Scientist: How does a nanobody grip a small protein whose surface mixes greasy side chains with charges of both signs? Covering the first sheds water favorably, but burying the second without partners is costly. The target is an XRE family transcriptional regulator from Lactobacillales.

Target: MYADKDKIEWLLFESGKSLYEIQKKSGVAATTVADLAHKRSSIERMRFDNAAKLTKLADQLKEEATE

Starting nanobody: QVQLVESGGGLVQPGRSLRLSCAASGYSGYFNYMAWYRQAPGKQRELVASIFGGHDTYYADSVKGRFTISRDNGKNTVYLQMNSLKPEDTAVYYCNVGKRNYWGQGTQVTVSS

Modelled complex:
Amino acid sequence: MYADKDKIEWLLFESGKSLYEIQKKSGVAATTVADLAHKRSSIERMRFDNAAKLTKLADQLKEEATE
Amino acid sequence: QVQLVESGGGLVQPGRSLRLSCAASGYSGYFNYMAWYRQAPGKQRELVASIFGGHDTYYADSVKGRFTISRDNGKNTVYLQMNSLKPEDTAVYYCNVGKRNYWGQGTQVTVSS
């Protein structure tokens, strides 16, 4: 597993996905996703396990878009 | 490049209303995050309200119930309806969109009798 800040930023700010979809598909807690999305917390300081889950979701969504 | 143009600021008496708008141009994509910040003289810039996606909103406690953030669906224009304005709302209001790199020039709101 790995974490990629640029992919997390794309997922949150450019992918067009709702908070609910990101929460549900990533398995990251709703409050954690909401705080990141509304910029009340920073991607740089988030827990590595949550960052890896968001990165994995970003990868999955990008692969689906290229089908 | 992305350009943000804020408008709607002014000098108003306490208790009155203003509506701010911010249009983003030079970007064909959709900003999933749009927000209003404000900065009073000698203070740090603070988040006032943000909207994520089309309808998930956040408000600072100081403005909750008085301010409403909204946007045009599918467009990169965000609004802030400011009701029941107080002198402590006096600040320059800035639009922010997307990843933290896009800011407007600001619009002055002054609430004074």
């Amino acid at each position: 597993m790995y974490a990629d800040k640029d992919k997390i930023e794309w997922l949150l700010f450019e992918s067009g996905k709702s908070l609910y979809e990101i929460q549900k598909k990533s398995g990251v807690a709703a409050t954690t996703v909401a705080d990141l999305a509304h910029k009340r917390s920073s991607i740089e300081r988030m827990r590595f396990d949550n960052a890896a889950k968001l990165t994995k979701l970003a990868d999955q969504l990008k692969e689906e878009a290229t089908e | 490049q992305v350009q943000l143009v804020e408008s709607g600021g002014g000098l108003v008496q306490p208790g009155r209303s203003l509506r701010l708008s911010c249009a983003a141009s030079g970007y064909s994509g959709y900003f999933n995050y749009m927000a209003w910040y404000r900065q009073a003289p000698g203070k740090q810039r603070e988040l006032v309200a943000s909207i994520f996606g089309g309808h998930d909103t956040y408000y600072a406690d100081s403005v909750k119930g008085r301010f409403t953030i909204s946007r045009d669906n599918g467009k990169n224009t965000v609004y802030l309806q400011m009701n029941s304005l107080k002198p402590e709302d006096t600040a320059v209001y800035y639009c922010n969109v997307g990843k933290r790199n896009y800011w407007g020039q600001g619009t002055q709101v002054t609430v004074s009798s």

Colleague: Every structure and binding effect here is a computed estimate, still in need of experimental confirmation. Numbering runs sequentially along each chain, without an antibody scheme. The binder starts with CDR1 against the target's helical Phe13, CDR2 around its Leu19 and His38, and CDR3 reaching its loop residue Lys39. Each candidate is built from, and compared with, the best design so far, the incumbent.

Scientist: What happens with Y33S in CDR1, plus I51L and F52W in CDR2?

Colleague: Predicted binding is much weaker, with no reliable pose. The binder's Tyr33 and Phe52 cover the target's Phe13 and Ala37, while Ile51 only grazes its His38. Shrinking one ring and enlarging the other may spoil that fit, but the mutations cannot be judged separately.

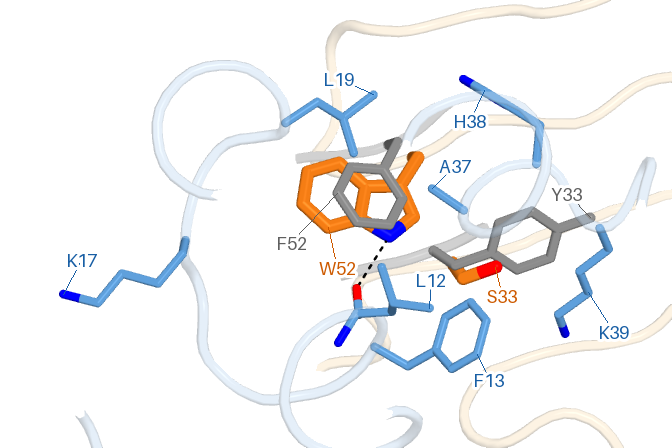
F52W and Y33S near the target's Phe13, Leu19 and His38, with old side chains gray, new ones orange and target residues blue. Only one of the repeated predictions is pictured each time, with dashes for its possible hydrogen bonds; some don't hold up in repeat predictions, and the text doesn't count them.

Scientist: And K99R, in CDR3?

Colleague: It is predicted to strengthen binding. Lysine rests against the target's Phe13; arginine keeps that contact and forms salt bridges with its Glu9 and Glu14. The broad guanidinium group probably spans these acids better. This becomes the incumbent.

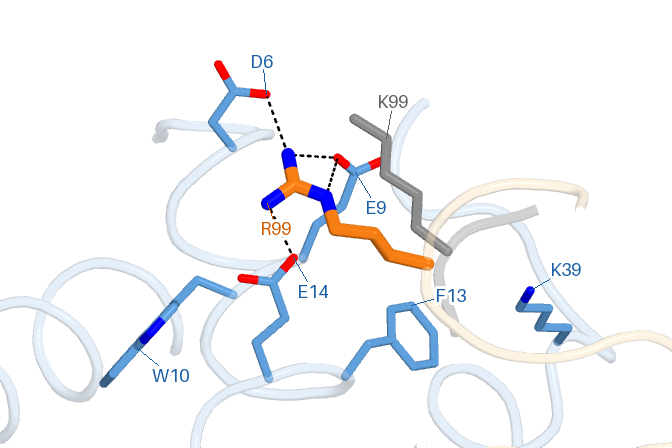
K99R with the target's Asp6, Glu9, Phe13 and Glu14.

Scientist: What about G54D in CDR2?

Colleague: The candidate ranks higher, so Asp54 stays. Neither glycine nor aspartate holds a steady target contact at this stage, which leaves the gain unexplained.

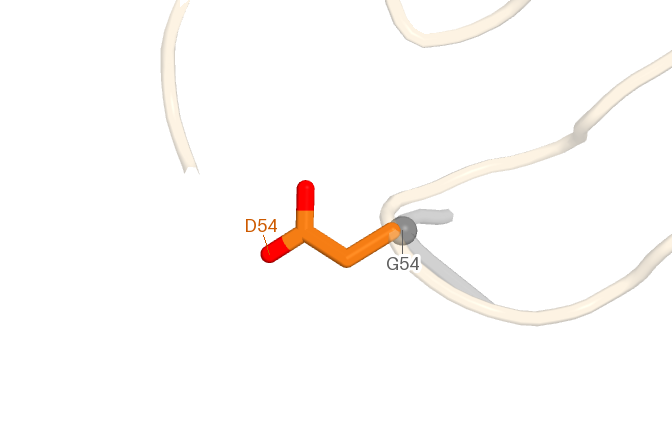
G54D, with no target residue close enough to draw.

Scientist: How does F52L do?

Colleague: It ranks far lower, and no dependable pose emerges. The binder's Phe52 lies across the target's Leu12, Phe13, Leu19 and Ala37. Leucine is hydrophobic too, but may fill too little of that patch in this setting.

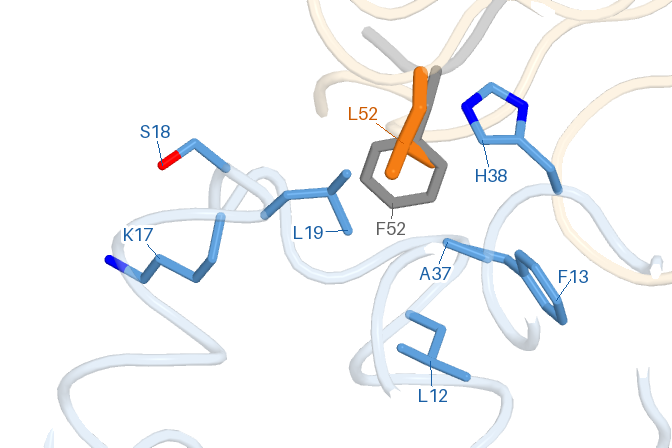
F52L with the target's Leu12, Phe13, Leu19 and Ala37.

Scientist: And F52L together with T57I, also in CDR2?

Colleague: Again predicted binding is much weaker, and the placement is uncertain. The binder's Thr57 only brushes the target's His38, and isoleucine there does not make up for the missing ring.

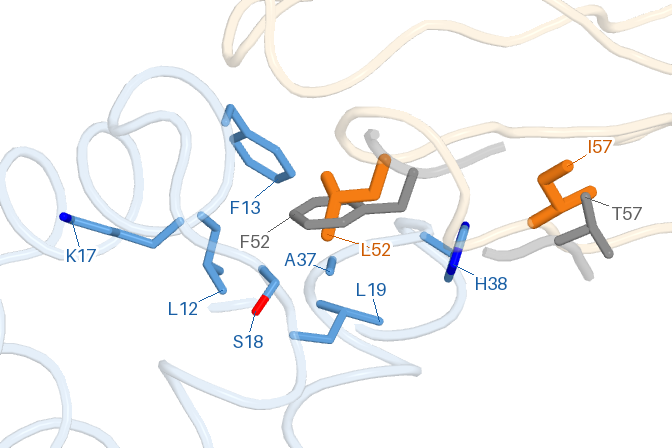
F52L and T57I near the target's Leu19, Ala37 and His38.

Scientist: Suppose T57I is paired with Y33F.

Colleague: That is predicted to weaken binding. Without the hydroxyl, binder residue 33 keeps the target's Phe13, His38 and Lys39 but loses Ala37. The binder's Phe52 gains contact with His38, and Ile57 remains peripheral. The lost contact might matter, but neither mutation is isolated.

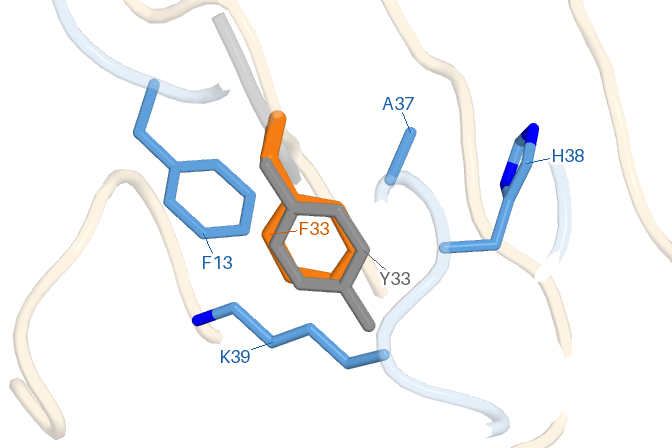
Y33F with the target's Phe13, Ala37, His38 and Lys39.

Scientist: What of I51Q and Y58E in CDR2, with N96W in CDR3?

Colleague: The candidate ranks much lower and has no trustworthy pose. In the incumbent, Tyr58 lies against the target's His38 and Arg40, and Asn96 hydrogen-bonds to its Lys39. Glutamate removes a flat packing surface, tryptophan replaces a small polar partner with bulk, and glutamine at 51 could disturb the binder's own core. Any of these could be responsible.

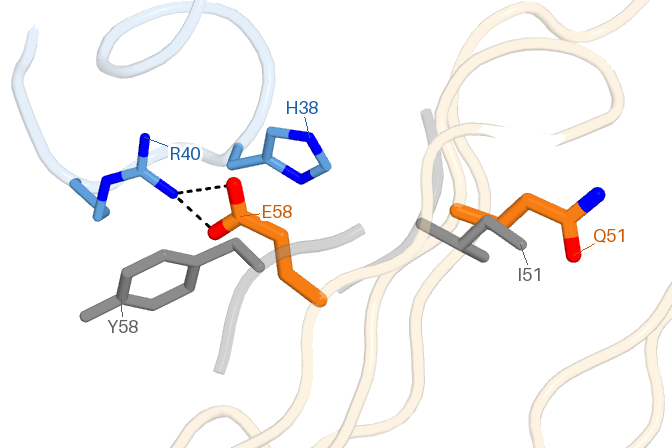
Y58E and I51Q with the target's His38 and Arg40.

Scientist: What does D56S do in CDR2?

Colleague: It is predicted to weaken binding greatly, leaving no convincing pose. The binder's Asp56 touches the target's Leu19 and hydrogen-bonds to its His38. Serine, shorter and uncharged, probably cannot do both jobs.

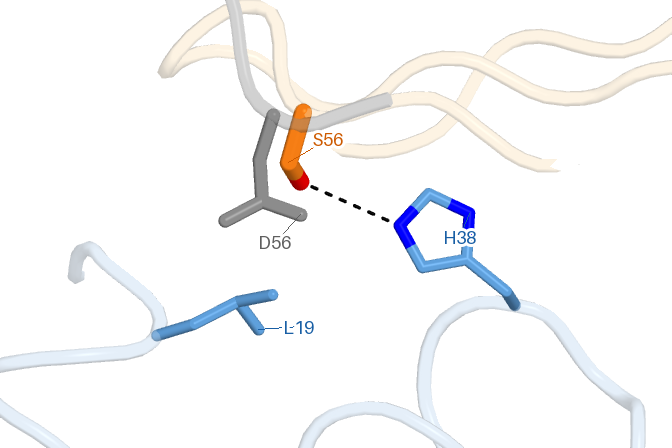
D56S with the target's Leu19 and His38.

Scientist: And R100Y in CDR3?

Colleague: Predicted binding is about the same, so the incumbent stands. Arginine grazes the target's Lys39 and tyrosine its Glu14, while the binder's Asn32 picks up contact with target Gly16. Position 100 seems too peripheral for this swap to matter.

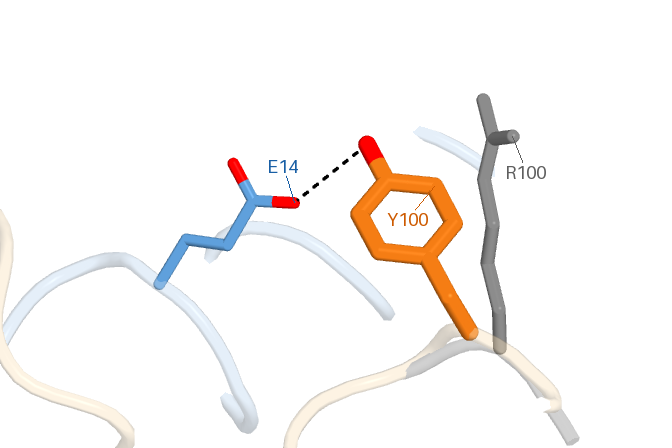
R100Y with the target's Glu14.

Scientist: How about F52R?

Colleague: It ranks far lower. Arginine lies along the target's Leu19, Ala37 and His38 and hydrogen-bonds to the backbone of its Leu12 and Lys17. However, the binder's Asn32 loses its own bond to Leu12 and its contact with Phe13, and Arg99 loses a salt bridge to target Asp6. Arginine seems to displace Asn32 while bringing charge into a greasy patch.

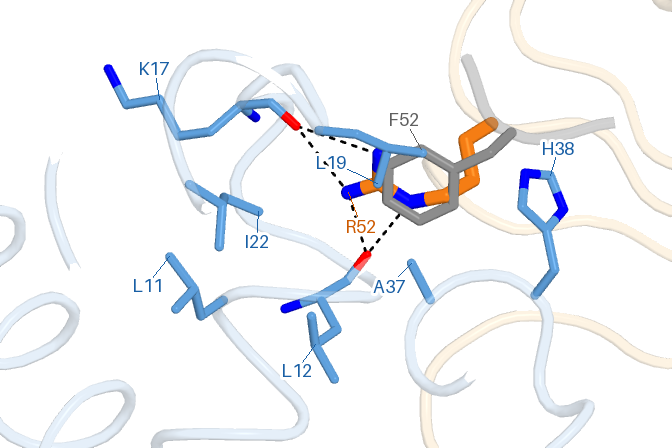
F52R with the target's Leu12, Lys17, Leu19, Ala37 and His38.

Scientist: What if Y33F and F52L come with H55G in CDR2?

Colleague: Predicted binding is stronger, and all three mutations enter the incumbent. Phe33 covers the target's Phe13, His38 and Lys39, while Leu52 sits on its Leu19, Ala37 and His38. The binder's Tyr30 now reaches target Glu14 and Gly16, and Asn32 gains a backbone-to-backbone hydrogen bond with Phe13.

Position 55 has no steady contact before or after, but glycine may let CDR2 settle differently. No mutation can take sole credit, though the earlier results with Y33F and F52L suggest that their surroundings matter.

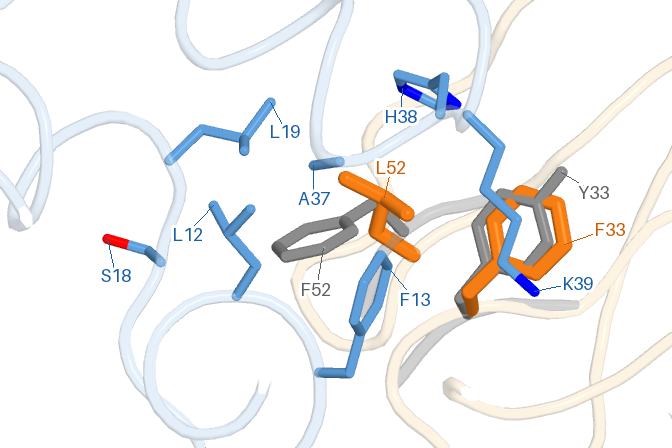
F52L and Y33F with the target's Phe13, Leu19, Ala37 and His38.

Scientist: How does D56S fare on this background?

Colleague: It ranks lower. Serine keeps the hydrogen bond to the target's His38 but loses its Leu19, and the new contacts of the binder's Tyr30 and Asn32 disappear. Aspartate may help seat the whole interface.

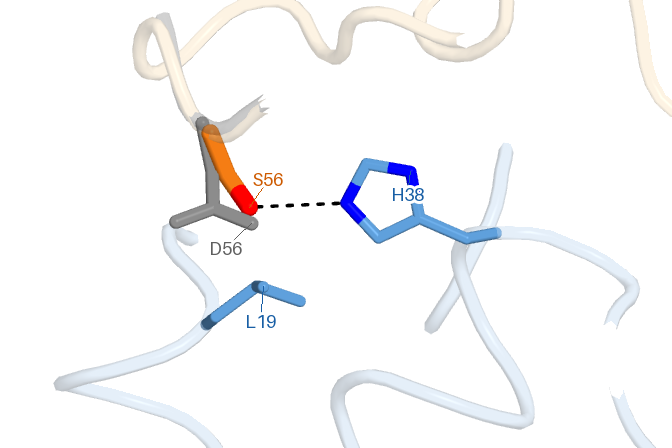
D56S beside the target's Leu19 and His38.

Scientist: And T57I alone?

Colleague: Predicted binding is essentially unchanged, and it is not kept. Either side chain only skims the target's His38. The binder's Tyr58 loses a hydrogen bond to target Arg40, at little apparent cost.

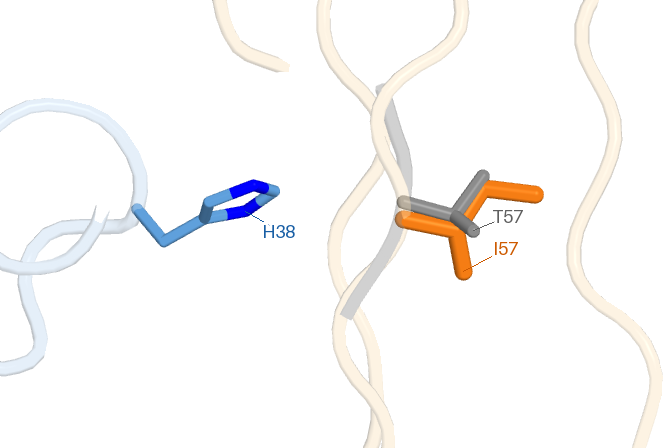
T57I with the target's His38.

Scientist: What about Y30H and F33L in CDR1, with G98E in CDR3?

Colleague: Together they are predicted to weaken binding sharply, with no credible pose. The incumbent's Tyr30 and Phe33 supply broad rings against the target, and its Gly98 backbone hydrogen-bonds to target Lys39. Glutamate might seem to suit a lysine, but a side chain could crowd that close approach. The smaller residues at 30 and 33 are equally plausible causes.

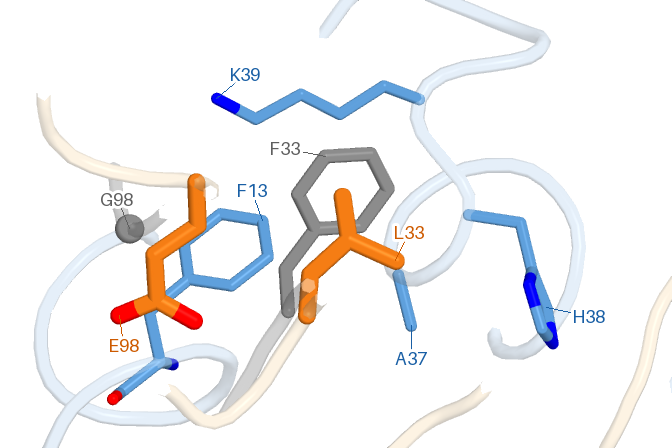
F33L and G98E with the target's Phe13, His38 and Lys39.

Scientist: And F31I in CDR1, combined with T57I?

Colleague: This ranks higher and becomes the incumbent. Phe31 grazes the target's Phe13, Ile31 has no steady contact, and Ile57 stays at the edge of target His38. The binder also loses hydrogen bonds from Asn32 to the Phe13 backbone and from Tyr58 to Arg40, so contacts don't explain the gain. Since T57I alone is neutral, F31I is the likelier contributor, perhaps through the shape of CDR1.

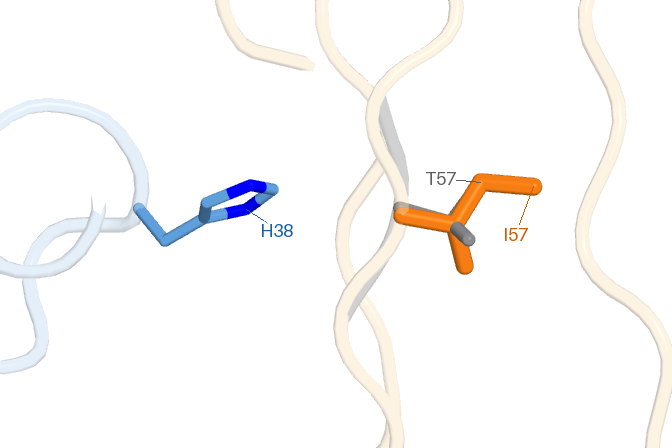
T57I beside the target's His38.

Scientist: What does F33H do?

Colleague: Predicted binding is weaker. Histidine touches the same target residues, Phe13, His38 and Lys39, but its smaller, more polar ring is probably a poorer cover for them.

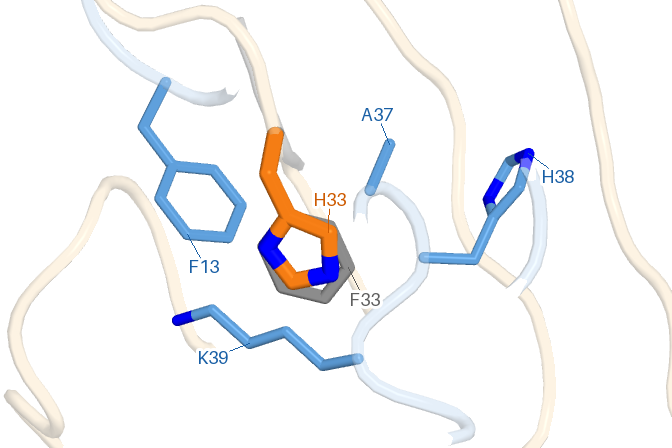
F33H with the target's Phe13, His38 and Lys39.

Scientist: How about F33L, D56S and I57T together?

Colleague: The candidate ranks much lower. Leu33 loses the target's His38, Ser56 loses its Leu19, and the binder's Asn96 no longer bonds to its Lys39. Thr57 remains marginal. D56S is unfavorable by itself in earlier candidates, and losing the ring at 33 may add to that.

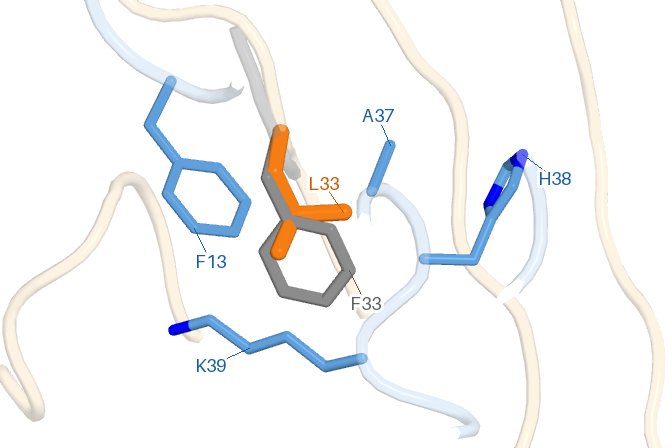
F33L with the target's Phe13, Ala37, His38 and Lys39.

Scientist: And Y30R?

Colleague: It is predicted to weaken binding severely. Tyrosine lies against the target's Glu14 and Gly16, whereas arginine only brushes them and Phe13, forming no salt bridge. A flat ring seems to suit this spot better than a flexible positive charge.

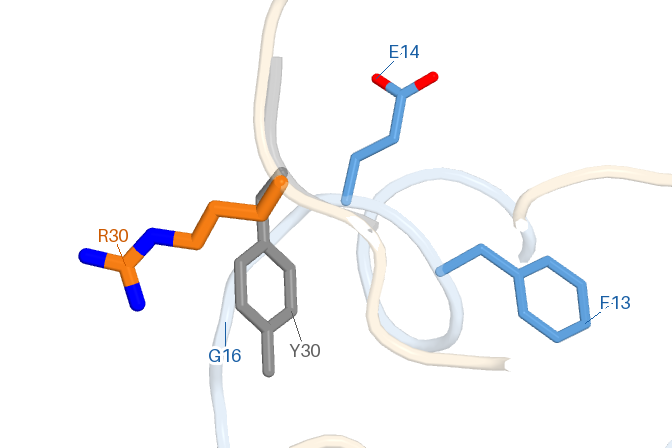
Y30R with the target's Phe13, Glu14 and Gly16.

Scientist: Which design comes out best overall?

Colleague: The one carrying F31I, Y33F, F52L, G54D, H55G, T57I and K99R. Its predicted binding is far stronger than the starting nanobody's, and its modelled interface is confident.

Final nanobody: QVQLVESGGGLVQPGRSLRLSCAASGYSGYINFMAWYRQAPGKQRELVASILGDGDIYYADSVKGRFTISRDNGKNTVYLQMNSLKPEDTAVYYCNVGRRNYWGQGTQVTVSS

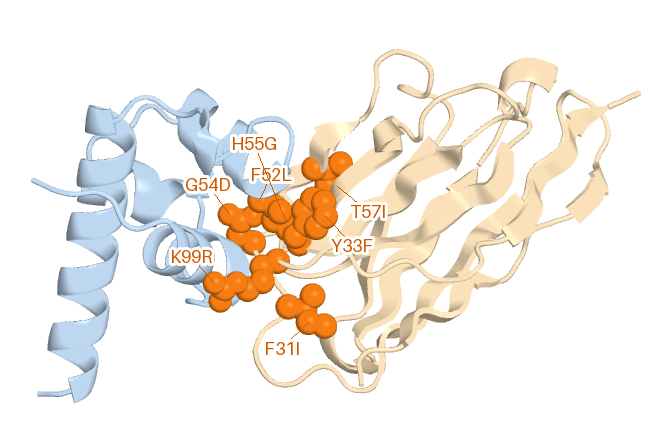
The final complex, with the target pale blue, the binder pale orange and side chains that differ from the start as orange spheres.

Scientist: So what does this target want from a binder?

Colleague: The predictions favor a hydrophobic center with well-placed polar partners around it. At binder position 33, that means a phenylalanine or tyrosine ring over the target's Phe13, His38 and Lys39. Position 52 needs a nonpolar side chain against target Leu19 and Ala37, with leucine succeeding only alongside Phe33 and Gly55.

Around these, the predictions favor Tyr30 against target Glu14 and Gly16, Asp56 between its Leu19 and His38, and Arg99 facing its Asp6, Glu9 and Glu14. Asp54 ends up touching target Ser18 and bonding to the Leu19 backbone. The best design also retains Asn32 bonded to the target's Leu12 backbone, Ser50 and Tyr58 at its His38, and Asn96 and Gly98 at its Lys39, though none of these is varied alone.

They disfavor arginine at binder positions 30 and 52, serine at 56 and histidine at 33, while the swaps at 57 and 100 matter little. Avoid assuming that a nearby opposite charge guarantees a salt bridge, or that a mutation behaves the same once its neighbors change.